Mutations at the interface between a minibinder and an ECF sigma factor

The target was an RNA polymerase sigma-70 factor of the ECF subfamily, from Chitinophagaceae.

Target sequence: MDRNILNDAALWQQVKRGDTASFSCLFERYWEEMFSMAYRRLADEATAKDFVQNIFIHAWENRQQITVEDKLSPYLFTALKYSVIRHIYREAKQGTTDLPLSVYSLPDETEQRKQDHYEFDTLKEKVQWEIAAMPDKMREVFILSYEKELSVREIALRLSLSEQTVKNQVHNALKRLRLRLQSQSVYLPFIL

Starting sequence of the 64-residue minibinder: MKKMTIKELLELAASVLKQLKKSEGKESIELIFEYANVRQEIIKRAENGEDGYTLEEVLAILAQ

Predicted complex (target, then binder):
């Protein structure tokens, strides 16, 4: 079968059936452009490579939940830009970033970057509202787990809860987020 | 034939990820499959409560 002539939607149907050759074809179509886009923002080869690799890992793992009507690129590039934006914000929050944004300040690219950040911020705000709407115990456990990056044991000790209760609360919080975000939930790995 | 434990699978995942980090371009794809398949197996077994690991614990270990 010559997979190079198949469109992304046809390849993706084979990917959902477990066809690794079709997935490899999609990887070959997109990985160089994705790497170039991320590298242009970050000037960090290792980080750009990591983002591309992670996106394809998540795409394969979650292939049953990803809808491809025409091309896979909307999913891939949305995940990539969210990965880049989250990274930039985390670096800025730590006060350690040297962002070369002026190097890439072409008029169209600058306006697109503003729109990309707006889209990320909008989804992040929606996620934050859903976290704020969680029951108090669930919210507290989830924040300690995902924002403070404490282990189950550390959270259990801090909150005087059993480890099983902490585990259940994190699991239920993630399930709640997925249900409330629906189609946007495929981007949670790149937002949280 | 002995099945690998979640601990052994986590060690395998770390090894494959190390190789993936060193790989370039097209050579990455086979390592991506291996890593993704090992991750999926770890997650599946943790969801079933195997080896005393929970889903949250394995996700935290697998996170970067």
């Amino acid at each position: 079968m010559d997979r190079n002539i198949l469109n992304d939607a046809a390849l993706w149907q084979q990917v959902k059936r477990g066809d690794t050759a079709s997935f490899s074809c999609l990887f070959e179509r997109y990985w160089e452009e994705m790497f170039s886009m991320a590298y242009r923002r970050l000037a960090d080869e290792a980080t750009a490579k990591d983002f591309v690799q992670n996106i394809f890992i998540h795409a394969w793992e979650n292939r049953q939940q990803i809808t491809v009507e025409d091309k896979l690129s909307p999913y891939l590039f949305t995940a990539l830009k969210y990965s880049v934006i989250r990274h930039i914000y985390r670096e800025a929050k730590q006060g350690t970033t040297d962002l070369p944004l002026s190097v890439y300040s072409l008029p169209d690219e600058t306006e697109q970057r503003k729109q990309d950040h707006y889209e990320f911020d909008t989804l992040k705000e929606k996620v934050q509202w859903e976290i704020a709407a969680m029951p108090d115990k669930m919210r507290e456990v989830f924040i300690l787990s995902y924002e403070k990056e404490l282990s189950v044991r550390e959270i259990a000790l801090r909150l005087s809860l059993s480890e099983q209760t902490v585990k259940n609360q994190v699991h239920n919080a993630l399930k709640r987020l997925r249900l409330r975000l629906q189609s946007q939930s495929v981007y949670l790995p790149f937002i949280l | 034939m002995k099945k690998m434990t979640i601990k052994e699978l986590l060690e395998l995942a770390a090894s494959v990820l190390k190789q993936l980090k060193k790989s370039e371009g097209k050579e990455s794809i086979e390592l991506i499959f291996e890593y993704a398949n090992v991750r999926q197996e770890i997650i599946k077994r943790a969801e079933n409560g195997e080896d005393g690991y929970t889903l949250e614990e394995v996700l935290a270990i697998l996170a970067q």

All structures and outcomes described here were computed, and none was measured experimentally.

The first design carried I32P in the binder's second helix, where the isoleucine lay against target residues F27, F56 and I57. The predicted effect on binding was strongly unfavorable relative to the starting design. The variant could not be placed reliably on the target. Proline lacks the backbone amide hydrogen that a helix uses for hydrogen bonding, so it probably distorted the helix while also removing hydrophobic contact.

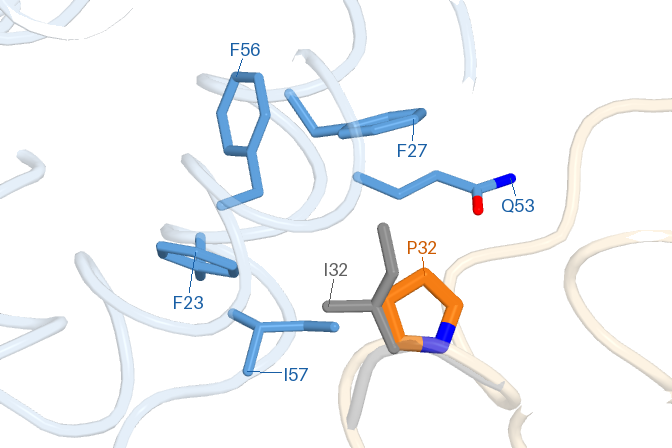
I32P laid onto the earlier design's pose, with the old side chain in gray, the new one in orange and target residues, including F27, F56 and I57, in blue. Each close-up shows one of several predicted models, with close polar atoms joined by dashes; a bond that most other predictions lack is treated as absent in the text.

The next design introduced F33N at the neighboring binder position, whose phenylalanine touched target T20, F23 and W60. This binder was expected to bind far less avidly than the starting design, and its position on the target was uncertain. A small, polar amide was presumably a poor partner for two aromatic rings, since burying it without hydrogen bonds is costly.

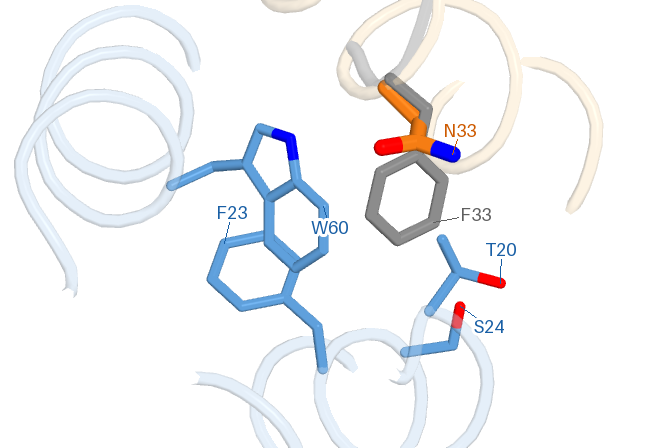
F33N superimposed on the earlier design's pose, beside target T20, F23, S24 and W60.

In the binder's first helix, L20P replaced a leucine that rested against target Q53 and hydrogen-bonded to it through the backbone. Judged against the starting design, the mutation conferred greatly diminished predicted binding. No dependable arrangement of the complex emerged. Proline may have bent the backbone that presented this hydrogen bond, besides giving up the leucine's packing.

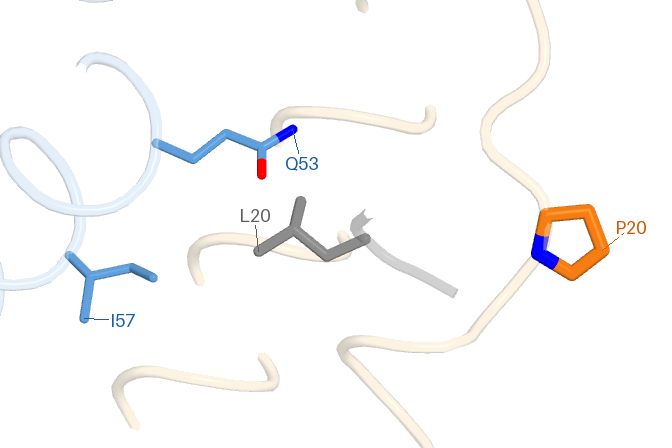
L20P overlaid on the earlier design's pose, with target Q53 and I57.

Two mutations in the second helix, S28N and Q40E, were then made together. Binder S28 had hydrogen-bonded to target Q53, while binder Q40 had touched target E61 and hydrogen-bonded to its backbone. The computed verdict on binding was unfavorable, and the starting design was retained. The new contacts could not be assigned with confidence. Glutamate lacks glutamine's hydrogen-bond donor and would bring a negative charge near target E61, a plausible cause, although the effects of the two mutations were not separated.

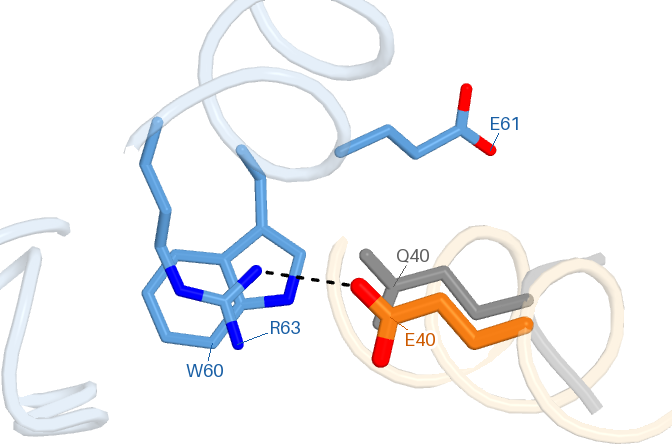
Q40E with target W60, E61 and R63.

Another design paired S28Q with F33V, changing the serine bonded to target Q53 and the phenylalanine beside target T20, F23 and W60. The pair was of interest because it improved predicted binding, and both mutations were carried forward in what became the best design so far. Binder Q28 kept the hydrogen bond and also reached target F27, while V33 retained the phenylalanine's partners. Elsewhere, binder I32 gained contact with target Q53, and binder E57 lost its salt bridge to target K167. The longer glutamine and the compact, still hydrophobic valine may have seated the helix better, but neither could be credited alone.

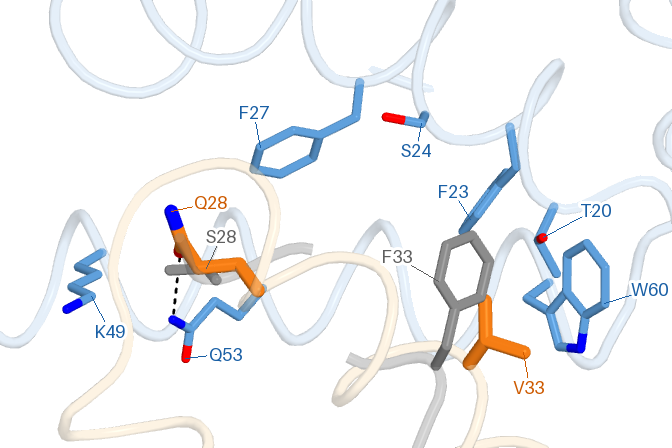
S28Q and F33V among target residues including T20, F23, F27, Q53 and W60.

On this background, L20S exchanged the binder leucine beside target Q53 for a small polar residue. Under this mutation, modelled binding was worse. Serine formed a hydrogen bond to Q53 but did not reproduce the leucine's packing, and binder Q40 ceased to pack against target E61. A hydrogen bond alone was apparently insufficient at position 20, where nonpolar bulk also seemed to matter.

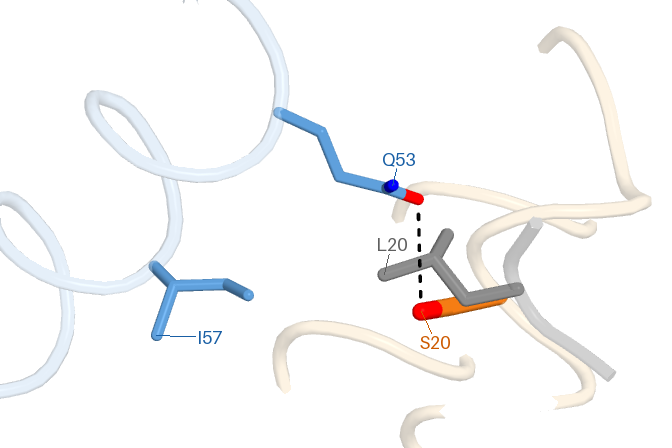
L20S next to target Q53 and I57.

The mutation Q28L replaced the binder glutamine that touched target F27 and hydrogen-bonded to target Q53. Its predicted effect on binding was markedly unfavorable, and no reliable binding mode was obtained. Leucine is similar in size and could in principle lie against an aromatic ring, but its side chain cannot form hydrogen bonds. The result therefore suggested that the polar link to Q53 helped to locate the binder.

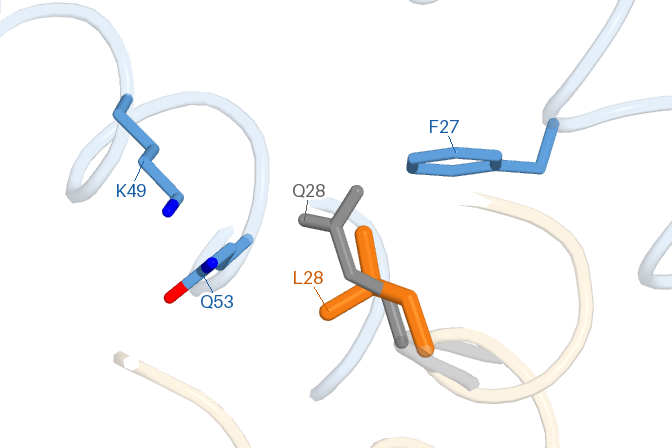
Q28L with target F27, K49 and Q53.

In the binder's third helix, E57W altered a glutamate that by now only grazed target K167. The resulting binder was expected to bind more avidly than the best design so far, and the mutation was kept. The tryptophan made no persistent contact with the target, however, and packing was lost between binder I32, R39 and T54 and target Q53, E61 and K167, respectively. The contacts did not explain the improvement.

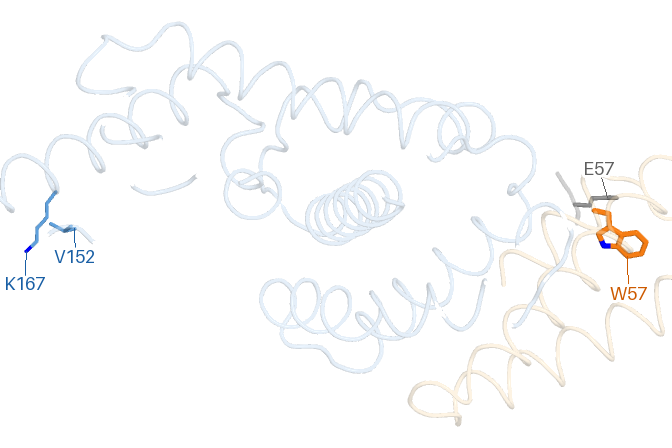
E57W shown with target V152 and K167.

The following design, L20H, put an imidazole ring in place of the binder leucine adjoining target Q53. Compared with the best design so far, which now included E57W, it conferred much weaker predicted binding. The placement of the binder was unresolved. Histidine is flatter and more polar than leucine, and together with the proline and serine results, this pointed to a preference for an aliphatic side chain on a regular helix.

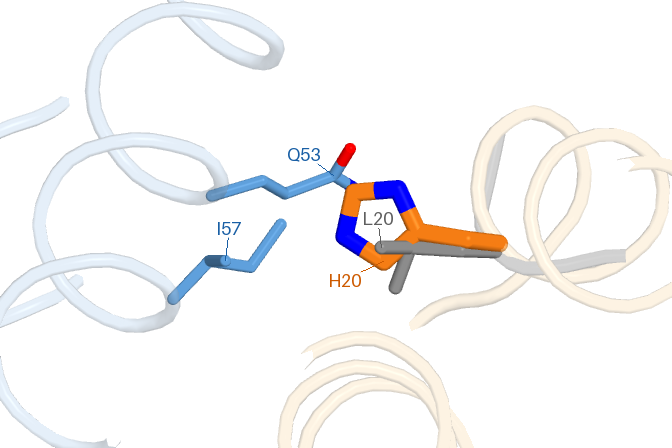
L20H laid onto the earlier design's pose, near target Q53 and I57.

In the second helix, R39V removed a binder arginine that formed a salt bridge with target E61. Here the computed verdict on binding was strongly unfavorable. Valine scarcely reached E61, and binder Q40 lost both its packing and its hydrogen bond to that residue, although binder T54 regained contact with target K167. The long, positively charged arginine probably secured this part of the helix and thereby held its neighbor in position.

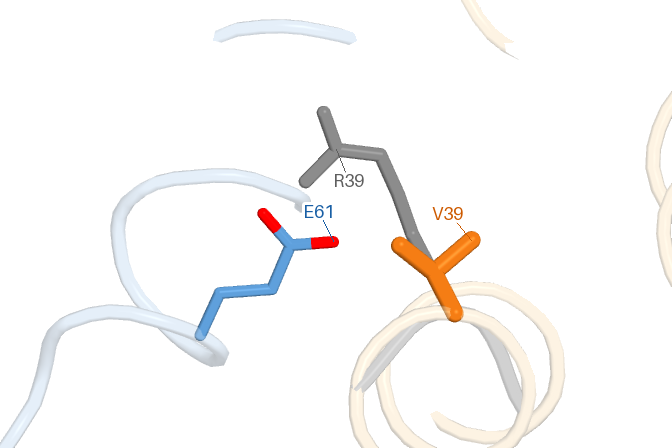
R39V and target E61, with the old binder laid onto the new pose.

With Q28Y, an aromatic side chain replaced the binder glutamine that spanned target F27 and Q53. The mutation merited attention because it severely impaired predicted binding. Tyrosine still touched F27 but made no hydrogen bond to Q53, and the binder shifted. The backbone hydrogen bonds from binder L20 to target Q53 and from binder K21 to target K49 disappeared, as did the salt bridge between binder E24 and target K49. New contacts of binder I32 with target Q53, and of binder E56 with target S151 and V152, did not compensate. As with leucine, nonpolar surface seemed no substitute for a well-placed amide.

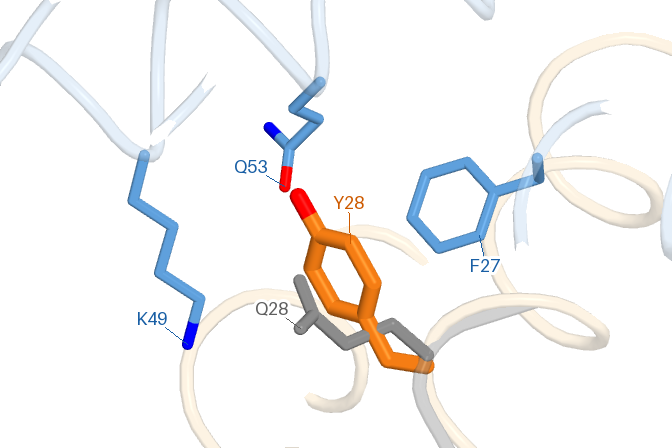
Q28Y beside target F27, K49 and Q53, with the old binder superimposed on the new pose.

The next design combined I32V with R39M. Binder I32 had lain against target F27, F56 and I57, and binder R39 had paired with target E61. Under these mutations, modelled binding was far worse. The binder moved, V32 retained only target F56, M39 made marginal contact with target E61, and binder A36 lost its contact with E61. Both a shorter hydrophobic side chain and the missing charge could have contributed, in unknown proportions.

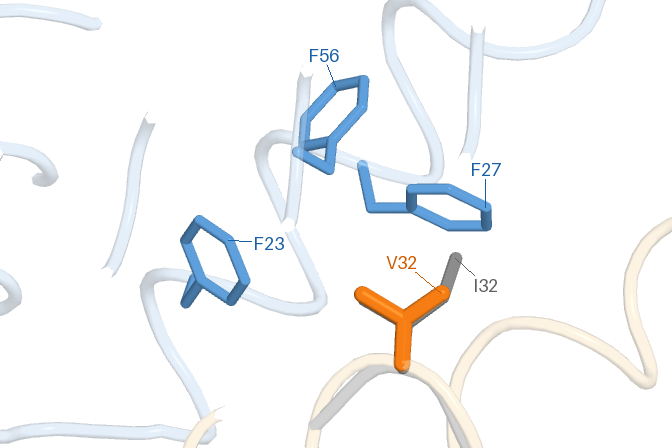
I32V with target F23, F27 and F56, the old binder overlaid on the new pose.

The binder arginine paired with target E61 was then changed on its own, by R39W. The predicted effect on binding was heavily unfavorable. In an altered pose, tryptophan met target I191, and binder E56 touched target L177 and R178, forming a salt bridge with the latter. Binder A36 and Q40 no longer packed against target E61. Every uncharged replacement at position 39 had accompanied a large loss, whatever its size, which implied that the salt bridge mattered more than bulk.

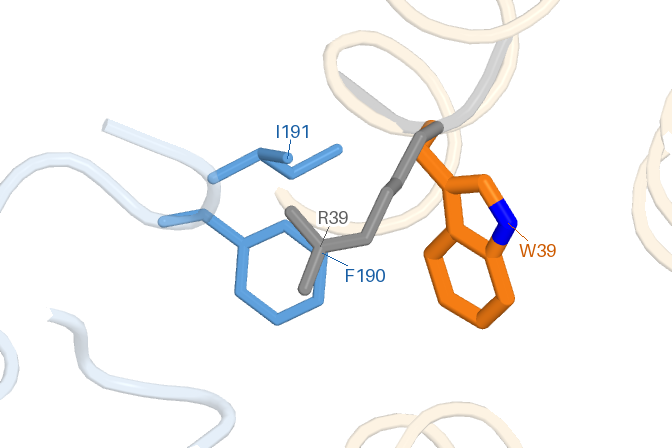
R39W near target F190 and I191, with the old binder laid onto the new pose.

Near the beginning of the second helix, I29A shortened a binder side chain that contacted target F23, S24 and F27. This binder was expected to bind more avidly than the best design so far, and the mutation was carried forward. Alanine kept the contacts with S24 and F27, while target F23 was taken up by binder I32. A smaller residue may have let the helix settle against the aromatic patch, and alanine's high helical propensity may also have helped.

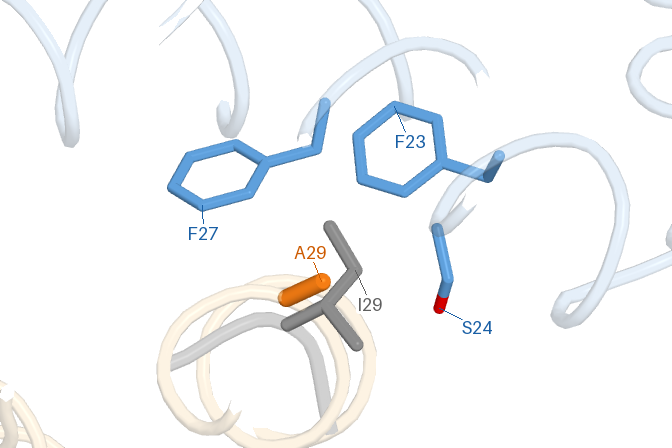
I29A against target F23, S24 and F27.

The same binder position was lengthened by A29Q, replacing the alanine that touched target S24 and F27. Relative to the best design so far, the mutation conferred diminished predicted binding. Glutamine touched the same residues, so the contacts alone gave no explanation. Since alanine had also outperformed isoleucine, limited space was a reasonable inference.

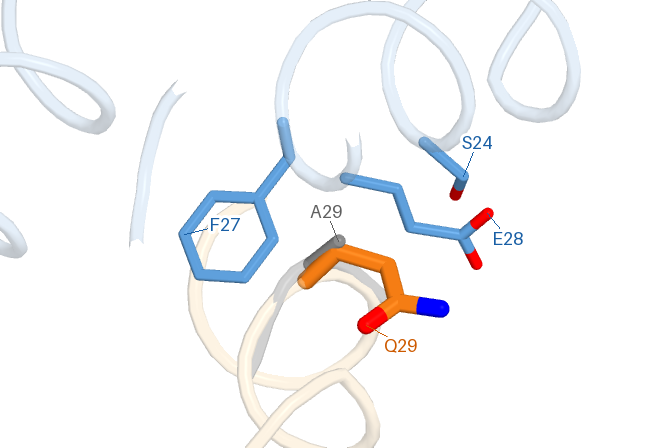
A29Q with target S24, F27 and E28.

A further design combined K26I and A36N in the second helix. Binder K26 had rested against target E28, and binder A36 against target W60 and E61. For this pair, the computed verdict on binding was strongly unfavorable, and the complex could not be modelled with confidence. Isoleucine removed a positive charge beside an acidic residue, and asparagine may have crowded the close approach to target W60, but either mutation could have been responsible.

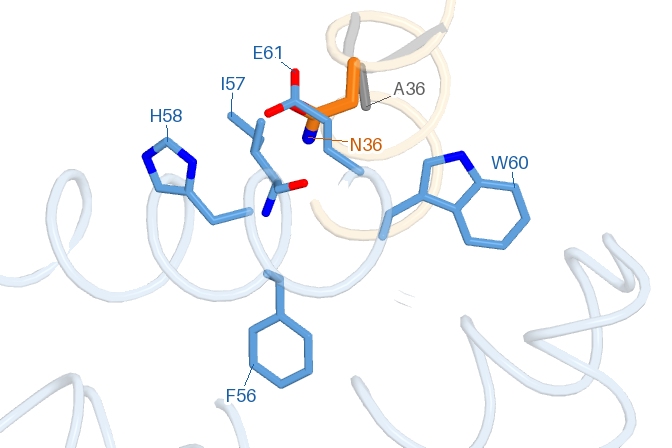
A36N superimposed on the earlier design's pose, with target residues including I57, W60 and E61.

The best design overall carried S28Q, I29A, F33V and E57W. It was predicted to bind far better than the starting design, and its interface was modelled with confidence.

Final sequence: MKKMTIKELLELAASVLKQLKKSEGKEQAELIVEYANVRQEIIKRAENGEDGYTLEWVLAILAQ

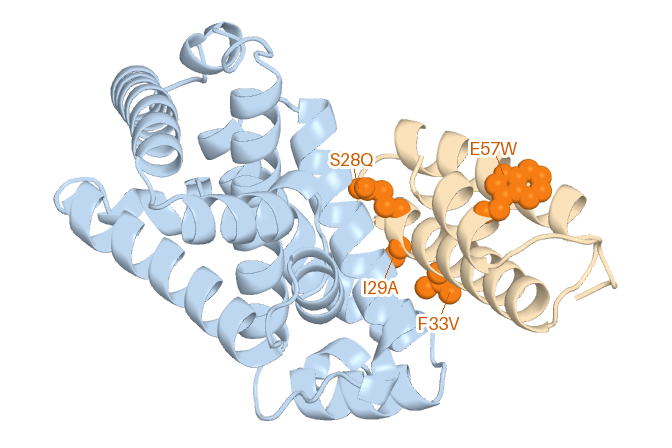
The whole final complex, with the target in pale blue, the binder in pale orange and the side chains that differ from the start as orange spheres.

Taken together, the predictions favored a binder helix that covered the target's hydrophobic patch of F23, F27, F56, I57 and W60 with closely fitting side chains. Binder I32 formed the center, flanked by a small residue at position 29, a hydrophobic one at 33 and, less certainly, alanine at 36. Binder Y35 against target I57 and the hydrogen bond from binder N37 to target W60 completed this surface, although neither was varied. Tryptophan was also favored at binder position 57, without an evident role at the interface.

Polar anchors were favored on both sides of the patch. On one side, binder Q28 and L20 held target Q53, with binder K21, S23 and E24 engaging target K49 and D50 nearby. On the other, binder R39 paired with the charge of target E61 while binder Q40 bonded to its backbone. The predictions argued against proline in the contacting helices, polar replacements at binder positions 20 and 33, extra bulk at 29, side chains at 28 that gave up the hydrogen bond, and any loss of the positive charge at 39.